Reshaping a minibinder against a tick transposon protein

The starting design was a 66-residue minibinder, a helix and four strands, that sat with its first strand paired alongside a short strand of its target. That target was a transposon protein from Rhipicephalus ticks, or possibly one domain of it. All structures and binding changes here were computed, and none was measured.

Target: MTARDLDTCFRFVSQATGTMLCTLEWVDYPWLPGVRKWRKKTLVIAALRRAVEKGSSRQVRLDRVAFLYCWLSSLNLLPVWTLFRFTVAVAKAGGYKAAHLVEHMASALKVLGHRTTSTVTEDKTAVYGCILVDDPEPRAPAHVICVCLWCKLPYMAVYAPNEKIHSDLGVLLAAVLDCDPRRQVCGIYDDLDSARTKALYDALLLSHGSKPVERSLREMN

Starting binder: HKEKFTEKEIRRIAKEAKKLAEKLGAVDGILHIFESGALLLVFWNKNGKIVLMIDMDKENVEIYPQ

Predicted starting complex, target first:
Amino acid sequence: MTARDLDTCFRFVSQATGTMLCTLEWVDYPWLPGVRKWRKKTLVIAALRRAVEKGSSRQVRLDRVAFLYCWLSSLNLLPVWTLFRFTVAVAKAGGYKAAHLVEHMASALKVLGHRTTSTVTEDKTAVYGCILVDDPEPRAPAHVICVCLWCKLPYMAVYAPNEKIHSDLGVLLAAVLDCDPRRQVCGIYDDLDSARTKALYDALLLSHGSKPVERSLREMN
Amino acid sequence: HKEKFTEKEIRRIAKEAKKLAEKLGAVDGILHIFESGALLLVFWNKNGKIVLMIDMDKENVEIYPQ
């Protein structure tokens, strides 16, 4: 993990509002700074960066960055997500299976020769995973893969901005989805909220078999 | 097996959906009314996009983000 990897992560962290930063107080991790202790957002962000850097080992620092990416995913602060639809067989596994899926993805990348760190967080409706690919090549940047799975929807969203990992990601997704992942792409979206809206809409469309009547809130009377 | 909503029913549903969205701070949005009584309401407030999924048969409402 390089200083540029931290710069990339913290460019996204800097887009969080003060209210968003306060959500870190709901997580009981001793390495996280007290958000309300700091009067300004910029001071909170600086304290958070120092807290990542003070990690005692490379692995601890990677774990902290992976958590921050899960947190960024949950706040809709990461751009450009690819939405995939699960087959019926995979969708049946909606109970426990999101954390297992992230572990399987990380393990598949290790089989392909990558060194990975992964973490998972969740809320009531979704599981957020982050896999950091931090191969031992000198000065190579880490590759970030974030995933989001919704417990009630047969869909997964993937954020993977580094094109160099895309070939291996395709192999891993084929194994995880048990099919050609290109046939399961529903679209590419500017943010995770847009991907979720499409997943909700498509799930309803498939359940009901016809297009809905649409009304604009501005034009309603 | 569900009947289509009448125009009167659509108007009533839209008015109630608009009231709910406005209580949540809506500035704009779209209501999708599916024939079988499912609603998808997508709107924006100052904090971002909010999506409500309403299943009138099961009397269930889900809100995103949580």
């Amino acid at each position: 993990m390089t200083a540029r990897d931290l710069d990339t992560c913290f460019r996204f962290v800097s887009q969080a509002t003060g209210t968003m930063l306060c959500t870190l107080e709901w997580v009981d991790y001793p390495w996280l700074p007290g958000v309300r202790k700091w009067r300004k957002k910029t001071l909170v962000i600086a304290a958070l960066r120092r807290a990542v850097e003070k990690g005692s080992s490379r692995q601890v620092r990677l774990d902290r960055v992976a958590f921050l990416y899960c947190w960024l995913s949950s706040l809709n602060l990461l751009p450009v997500w690819t939405l995939f639809r699960f087959t019926v067989a995979v969708a049946k596994a909606g109970g426990y299976k999101a954390a297992h899926l992230v572990e399987h993805m990380a393990s598949a990348l290790k089989v392909l020769g990558h060194r990975t760190t992964s973490t998972v967080t969740e809320d009531k409706t979704a599981v957020y995973g982050c896999i950091l690919v931090d191969d031992p090549e000198p000065r190579a940047p880490a590759h970030v893969i974030c995933v989001c799975l919704w417990c009630k929807l047969p869909y997964m969203a993937v954020y993977a901005p580094n094109e160099k990992i895309h070939s291996d990601l395709g192999v891993l997704l084929a194994a995880v989805l048990d099919c050609d992942p290109r046939r399961q792409v529903c679209g590419i979206y500017d943010d995770l909220d847009s991907a979720r809206t499409k997943a909700l809409y498509d799930a309803l469309l498939l359940s009901h078999g016809s297009k809905p009547v649409e009304r604009s809130l501005r034009e309603m009377n | 097996h569900k009947e289509k909503f009448t125009e009167k029913e659509i108007r009533r549903i839209a008015k109630e959906a608009k009231k709910l969205a406005e209580k949540l701070g809506a500035v704009d949005g779209i209501l999708h009314i599916f024939e079988s009584g499912a609603l998808l309401l997508v709107f924006w407030n100052k904090n971002g996009k909010i999506v409500l999924m309403i299943d009138m048969d099961k009397e269930n409402v889900e809100i995103y983000p949580q």

The binder's Gly29, Leu31 and Ile33 made backbone hydrogen bonds with the target's Leu217, Arg215 and Val213. Its sheet covered a target helix bearing Leu200, Tyr201, Leu204, Leu205 and His208, while its own helix reached the target's Met220. Throughout, residues numbered up to 66 belong to the binder, and higher numbers to the target. Each mutant was made from the running best and compared with it.

The first mutant put tyrosine in place of Lys49, a loop residue that hydrogen-bonded to the target's Ser194. Predicted affinity fell. The mutant could not be placed reliably on the target, so its contacts were unknown, but a stiff, neutral ring may have suited this polar patch less well than a flexible, charged chain.

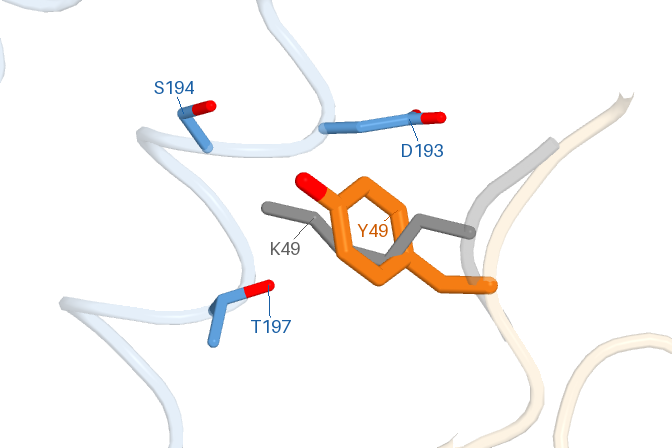
Tyrosine (orange) in place of Lys49 (gray), overlaid on the earlier pose, with the target's Asp193, Ser194 and Thr197 in blue. Only one of the repeated predictions is pictured each time, with dashes for its possible hydrogen bonds; the text counts only contacts that most of the models share.

Next came proline in place of Gly29, which paired with the backbone of the target's Leu217 from the first strand. The modelled interaction got weaker, and no dependable pose emerged. Proline lacks an amide hydrogen and restricts the backbone, and either property could have disturbed the pairing.

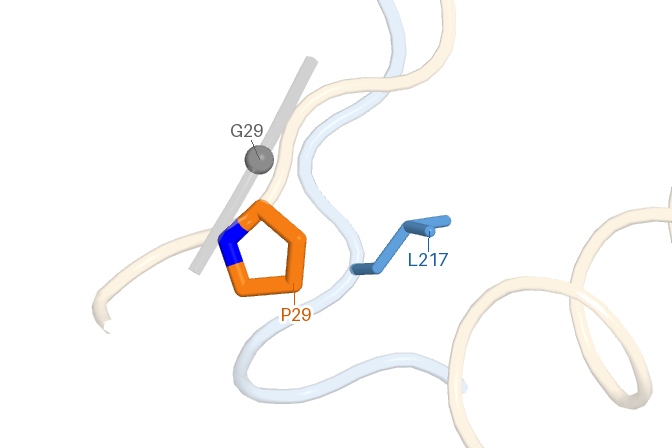
Proline in place of Gly29, beside the target's Leu217.

Further along that strand, valine went in place of Ile33, whose backbone bonded to the target's Val213. This mutant scored about level with the start and was not kept. The bond survived, as might be expected when one strand-friendly, branched residue replaces another. Elsewhere, Asp55 gained contacts with Leu204 and His208, and Lys49 let go of Ser194.

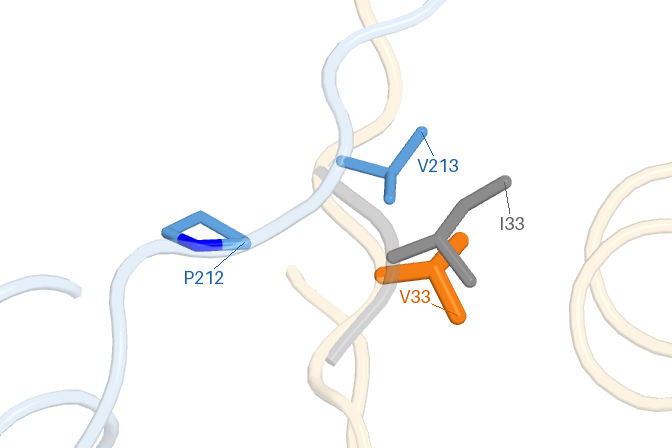
Valine in place of Ile33, with the target's Pro212 and Val213.

Aspartate was then tried in place of Phe34, whose ring nestled among the target's Tyr201, Leu204, Leu205, His208 and Pro212. The predicted loss was large, and the binder's position became uncertain. A small, charged group probably could neither fill this mostly oily hollow nor tolerate being shielded from water.

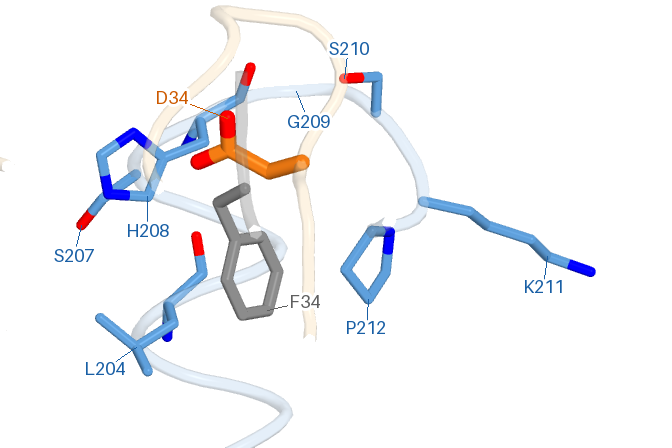
Aspartate in place of Phe34, overlaid on the earlier pose near the target's Leu204, His208 and Pro212.

Another mutant had valine in place of Leu31, the backbone partner of the target's Arg215. Predicted affinity rose, making this the running best. The backbone bond held, Asp55 reached Leu204 and His208, Lys49 switched from Ser194 to Thr197, and Leu41 left Leu217. Valine's preference for strands may have helped in this setting. The Asp55 contacts were a doubtful explanation, having also appeared without benefit in the Val33 mutant.

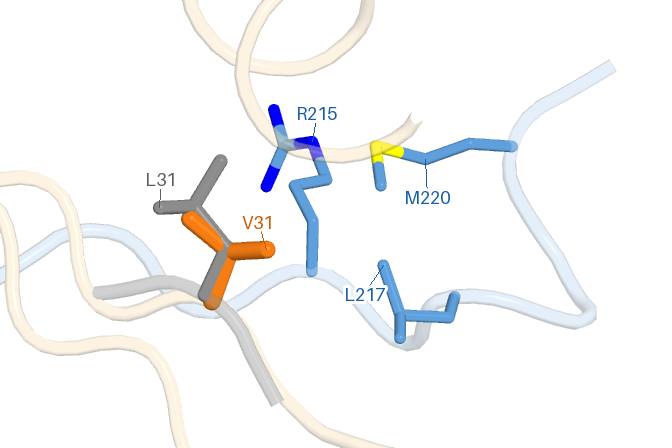
Valine in place of Leu31, with the target's Arg215, Leu217 and Met220.

On that background, leucine went in place of Val61, a fourth-strand residue with no lasting hold on the target. The modelled interaction got much stronger, and the replacement was carried forward. Leu61 had no such hold either, but the binder shifted. In its helix, Ile10 moved from Val213 to Met220, and Arg11 took over from Lys18 in resting against Met220 and bonding to its backbone. The effect was presumably indirect, perhaps through altered packing within the binder.

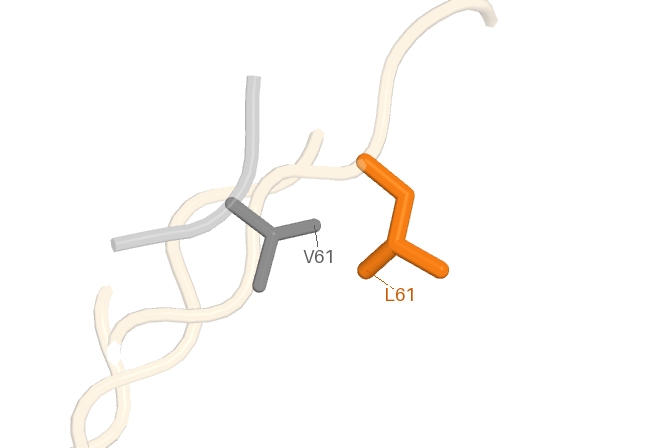
Leucine in place of Val61, with the earlier binder overlaid on the new pose.

In the same strand, glutamate was put in place of Tyr64, which now lay against the target's Leu200 and Leu204. The mutant scored far below the running best. Glu64 made no persistent contact, and a new hydrogen bond from Lys18 to Asn221 did not compensate. The two leucines likely needed the broad, nonpolar cover of a ring.

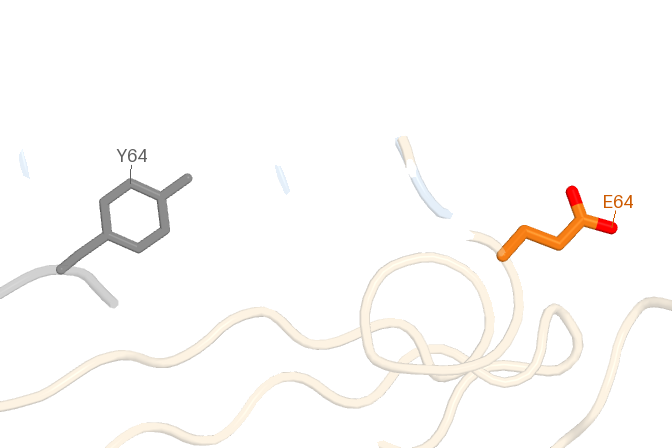
Glutamate in place of Tyr64, with the earlier binder overlaid on the new pose.

Phenylalanine in place of Asp55 altered a third-strand residue that touched the target's Leu204 and hydrogen-bonded to His208. This was predicted to weaken binding greatly. The ring still touched both residues but could not make the hydrogen bond, while Ala38 lost His208 and Tyr64 lost Leu204. The added bulk may have crowded those neighbours away.

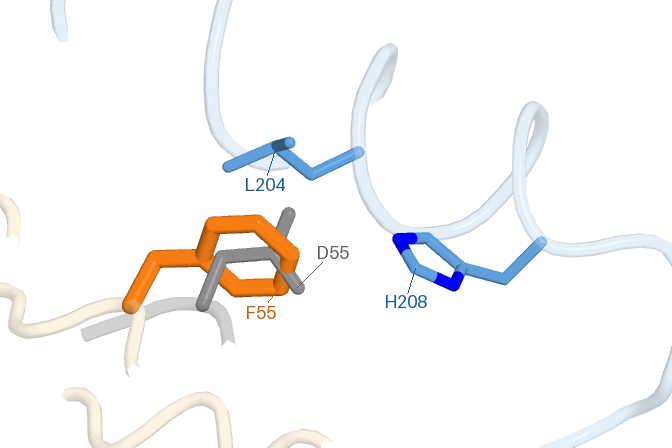
Phenylalanine in place of Asp55, against the target's Leu204 and His208.

Methionine was next tried in place of Lys49, which by now only grazed the target's Asp191 and Ser194. Predicted affinity fell sharply, with no trustworthy pose to inspect. Methionine resembles lysine in shape but is uncharged, as was the earlier tyrosine, suggesting that a positive charge near the target's aspartates mattered more than the faint contacts implied.

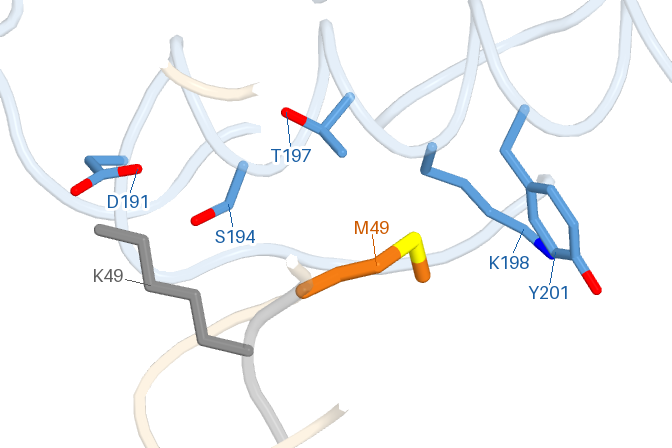
Methionine in place of Lys49, near the target's Asp191, Ser194 and Thr197.

Leucine went in place of Ile33, which paired with the target's Val213 and now also leaned on Arg215. Predicted binding was essentially unchanged, and isoleucine stayed. Leu33 kept the backbone bond but lost the Arg215 contact, and His32 lost a hydrogen bond to Glu214. As with valine, the backbone seemed to count for more than the exact side-chain shape.

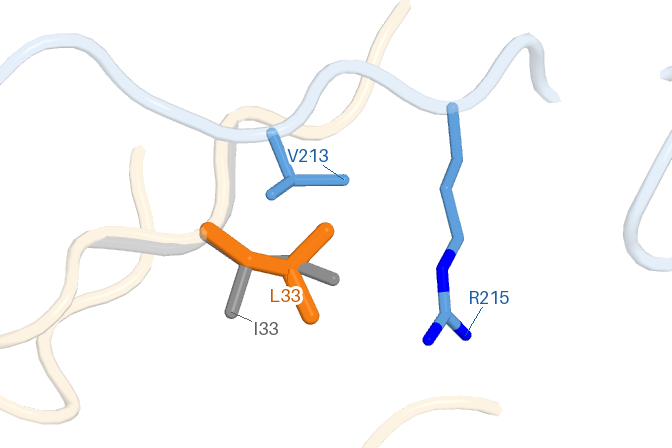
Leucine in place of Ile33, with the target's Val213 and Arg215.

In the binder's helix, valine was put in place of Ile10, which rested on the target's Met220. The mutant scored about the same as the running best and was set aside. Valine still reached Met220, so isoleucine's extra carbon appeared dispensable.

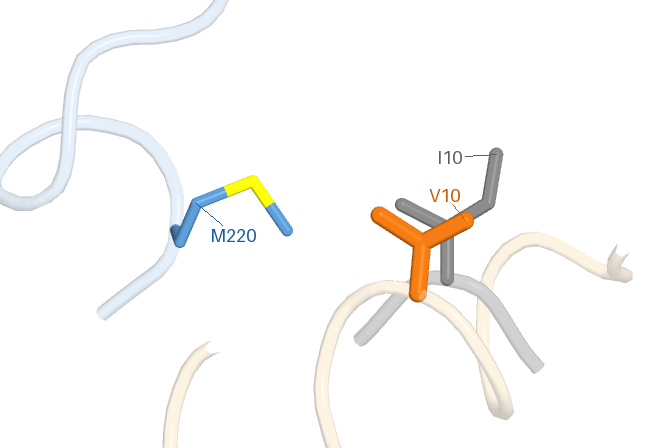
Valine in place of Ile10, beside the target's Met220.

The second strand then received leucine in place of Phe43, whose ring met the target's Leu217. A large predicted loss followed, and the complex could not be modelled with confidence. Since both side chains are hydrophobic, the ring's size or flatness probably mattered, whether for reaching Leu217 or for supporting the binder's fold.

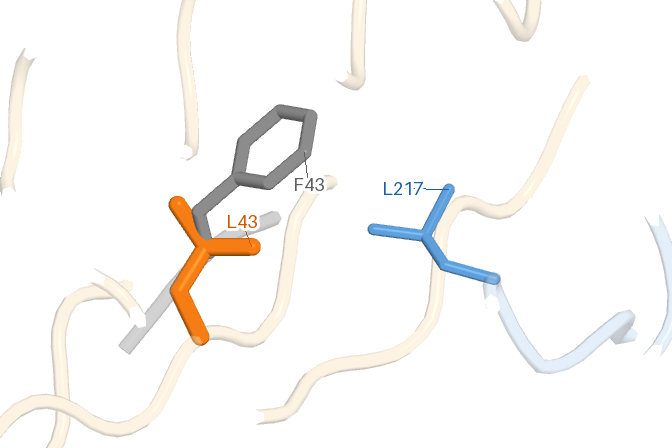
Leucine in place of Phe43, overlaid on the earlier pose beside the target's Leu217.

Lysine in place of Ser36 changed a loop residue that just brushed the target's His208. The modelled interaction got much weaker. Lys36 found no stable partner, and the binder shifted: Ile10 and Arg11 left Met220, Ile10 returned to Val213, Lys18 returned to Met220, and Asp28 settled against Arg218. A long, positive chain in this loop may have disfavored the arrangement that arrived with Leu61.

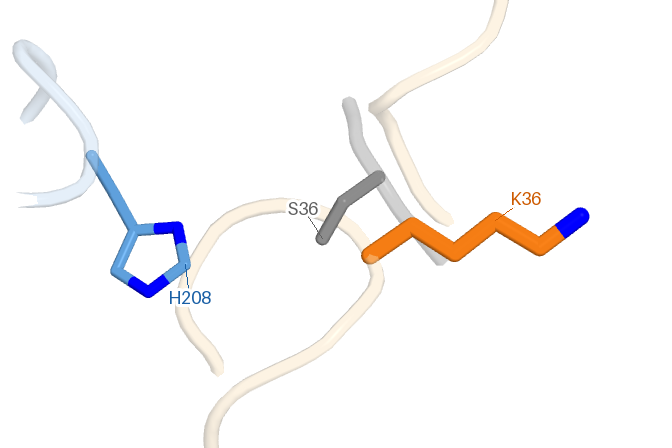
Lysine in place of Ser36, near the target's His208.

Leucine in place of Val31 restored the original residue opposite the backbone of the target's Arg215. Predicted affinity hardly moved, and valine was retained. Leu31 kept the backbone bond and pressed against Arg215 and Leu217, while Asp28 gained packing with Arg218 and Leu41 with Leu217. Ile10 and Arg11, however, lost Met220. These changes may have cancelled out, and valine's earlier advantage apparently depended on the surrounding sequence.

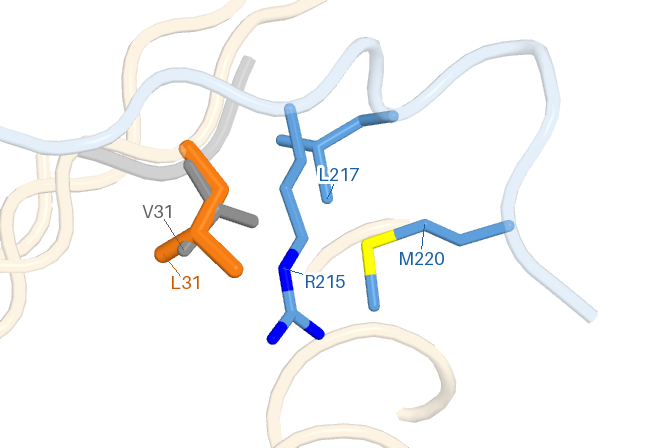
Leucine in place of Val31, with the target's Arg215, Leu217 and Met220.

Tyrosine was tried in place of Leu24, a helix residue without any sustained target contact. The mutant scored above the running best and succeeded it. Tyr24 also stayed clear of the target, but the binder's terminal Gln66 gained packing and a hydrogen bond with Thr197. The contacts did not reveal how one change led to the other.

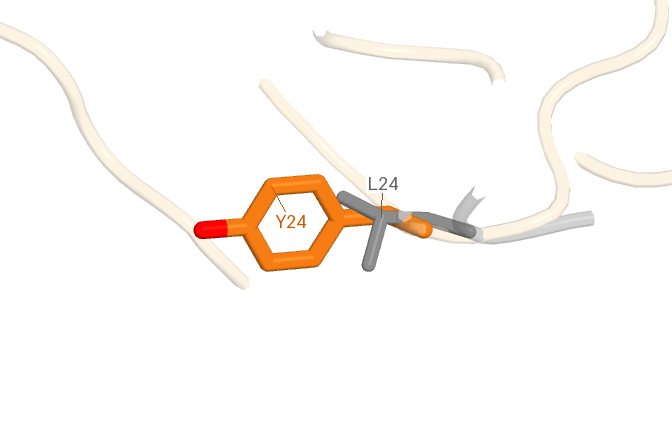
Tyrosine in place of Leu24 in the binder.

Histidine then went in place of Gln66, which hydrogen-bonded to the target's Arg196 and Thr197 and lay against the latter. The replacement was predicted to weaken binding. His66 kept a bond to Thr197 and touched Asp193, and Lys49 formed a salt bridge with Asp191, but the Arg196 bond and Thr197 packing were gone. Glutamine's flexible amide was probably better at serving both partners.

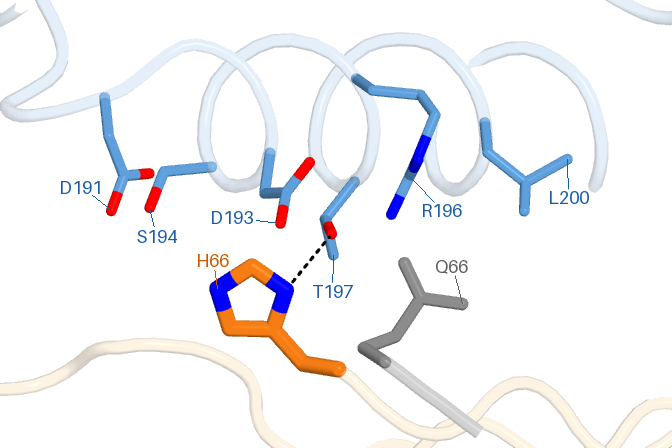
Histidine in place of Gln66, near the target's Asp193, Arg196 and Thr197.

Threonine in place of Ser36 revisited the loop at the fringe of the target's His208. There was no appreciable predicted gain or loss, so serine remained. Thr36 made the same glancing contact, suggesting that this loop accommodated a small, neutral, polar residue more readily than lysine.

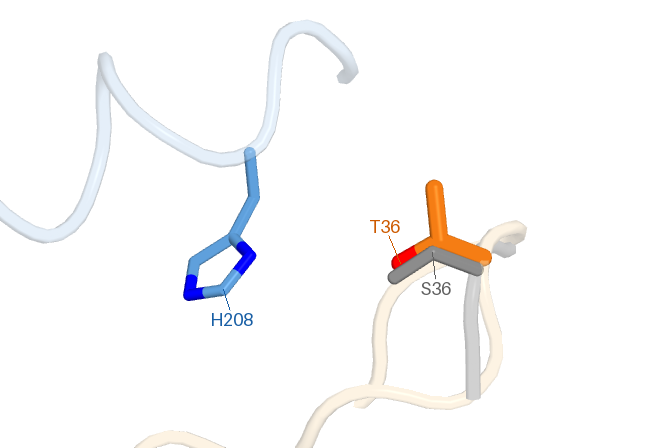
Threonine in place of Ser36, near the target's His208.

Valine was put in place of His32, a first-strand residue that hydrogen-bonded to the target's Tyr201 and fitted among Tyr201, Leu205, Pro212 and Glu214. Predicted affinity fell steeply. Val32 retained only Pro212 and Glu214, and Ile50 also lost Tyr201. However well valine suits a strand, it seemed too short to bridge to the target's helix, and its side chain offered no hydrogen bond.

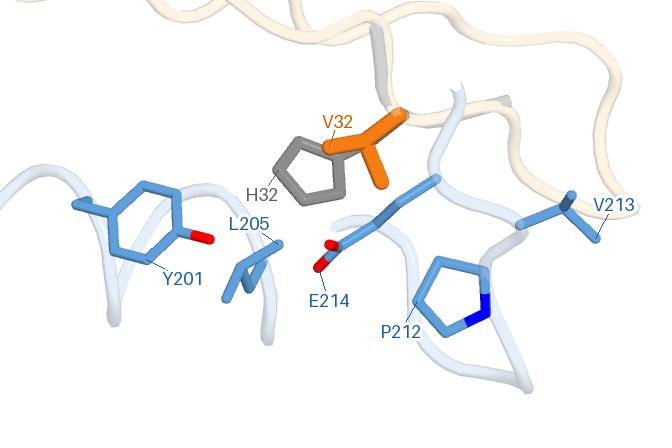
Valine in place of His32, with the target's Tyr201, Leu205, Pro212 and Glu214.

The best design overall carried tyrosine in place of Leu24, valine in place of Leu31 and leucine in place of Val61. It scored far above the start in predicted binding, with a confidently modelled interface.

Final binder: HKEKFTEKEIRRIAKEAKKLAEKYGAVDGIVHIFESGALLLVFWNKNGKIVLMIDMDKENLEIYPQ

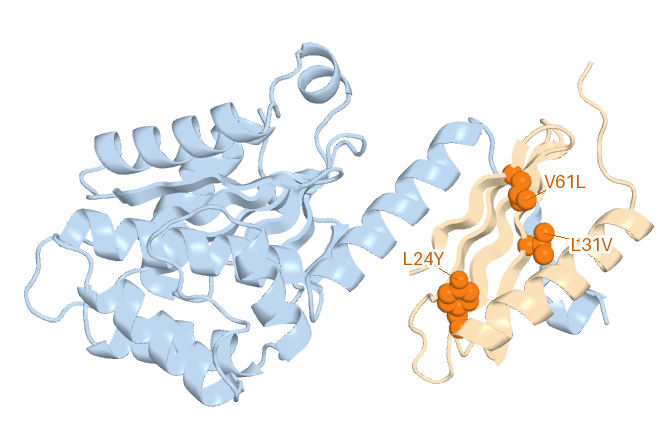
The final complex, with the target pale blue, the binder pale orange and the changed side chains as orange spheres.

The predictions favored a binder that paired its backbone with the target's Val213, Arg215 and Leu217 through positions 33, 31 and 29. Similar aliphatic residues were tolerated at 31 and 33, whereas proline at 29 was not. The final model flanked this pairing with salt bridges from Glu7 to Arg215 and Asp28 to Arg218, while Ile10 and Arg11 held Met220.

Rings appeared to carry much of the remaining interface: His32 bridging the target's strand and helix, Phe34 by Leu205 and Pro212, Phe43 on Leu217, and Tyr64 over Leu200 and Leu204. Around them, the predictions preferred particular polar residues, namely lysine at 49, aspartate at 55, glutamine at 66 and a small, neutral side chain at 36.

The replacements to avoid, by these predictions, were those that traded the rings for smaller or acidic groups, made positions 49 or 55 hydrophobic, or put lysine at 36. Larger side chains were favored at 24 and 61, where predicted affinity rose even though neither residue held the target directly.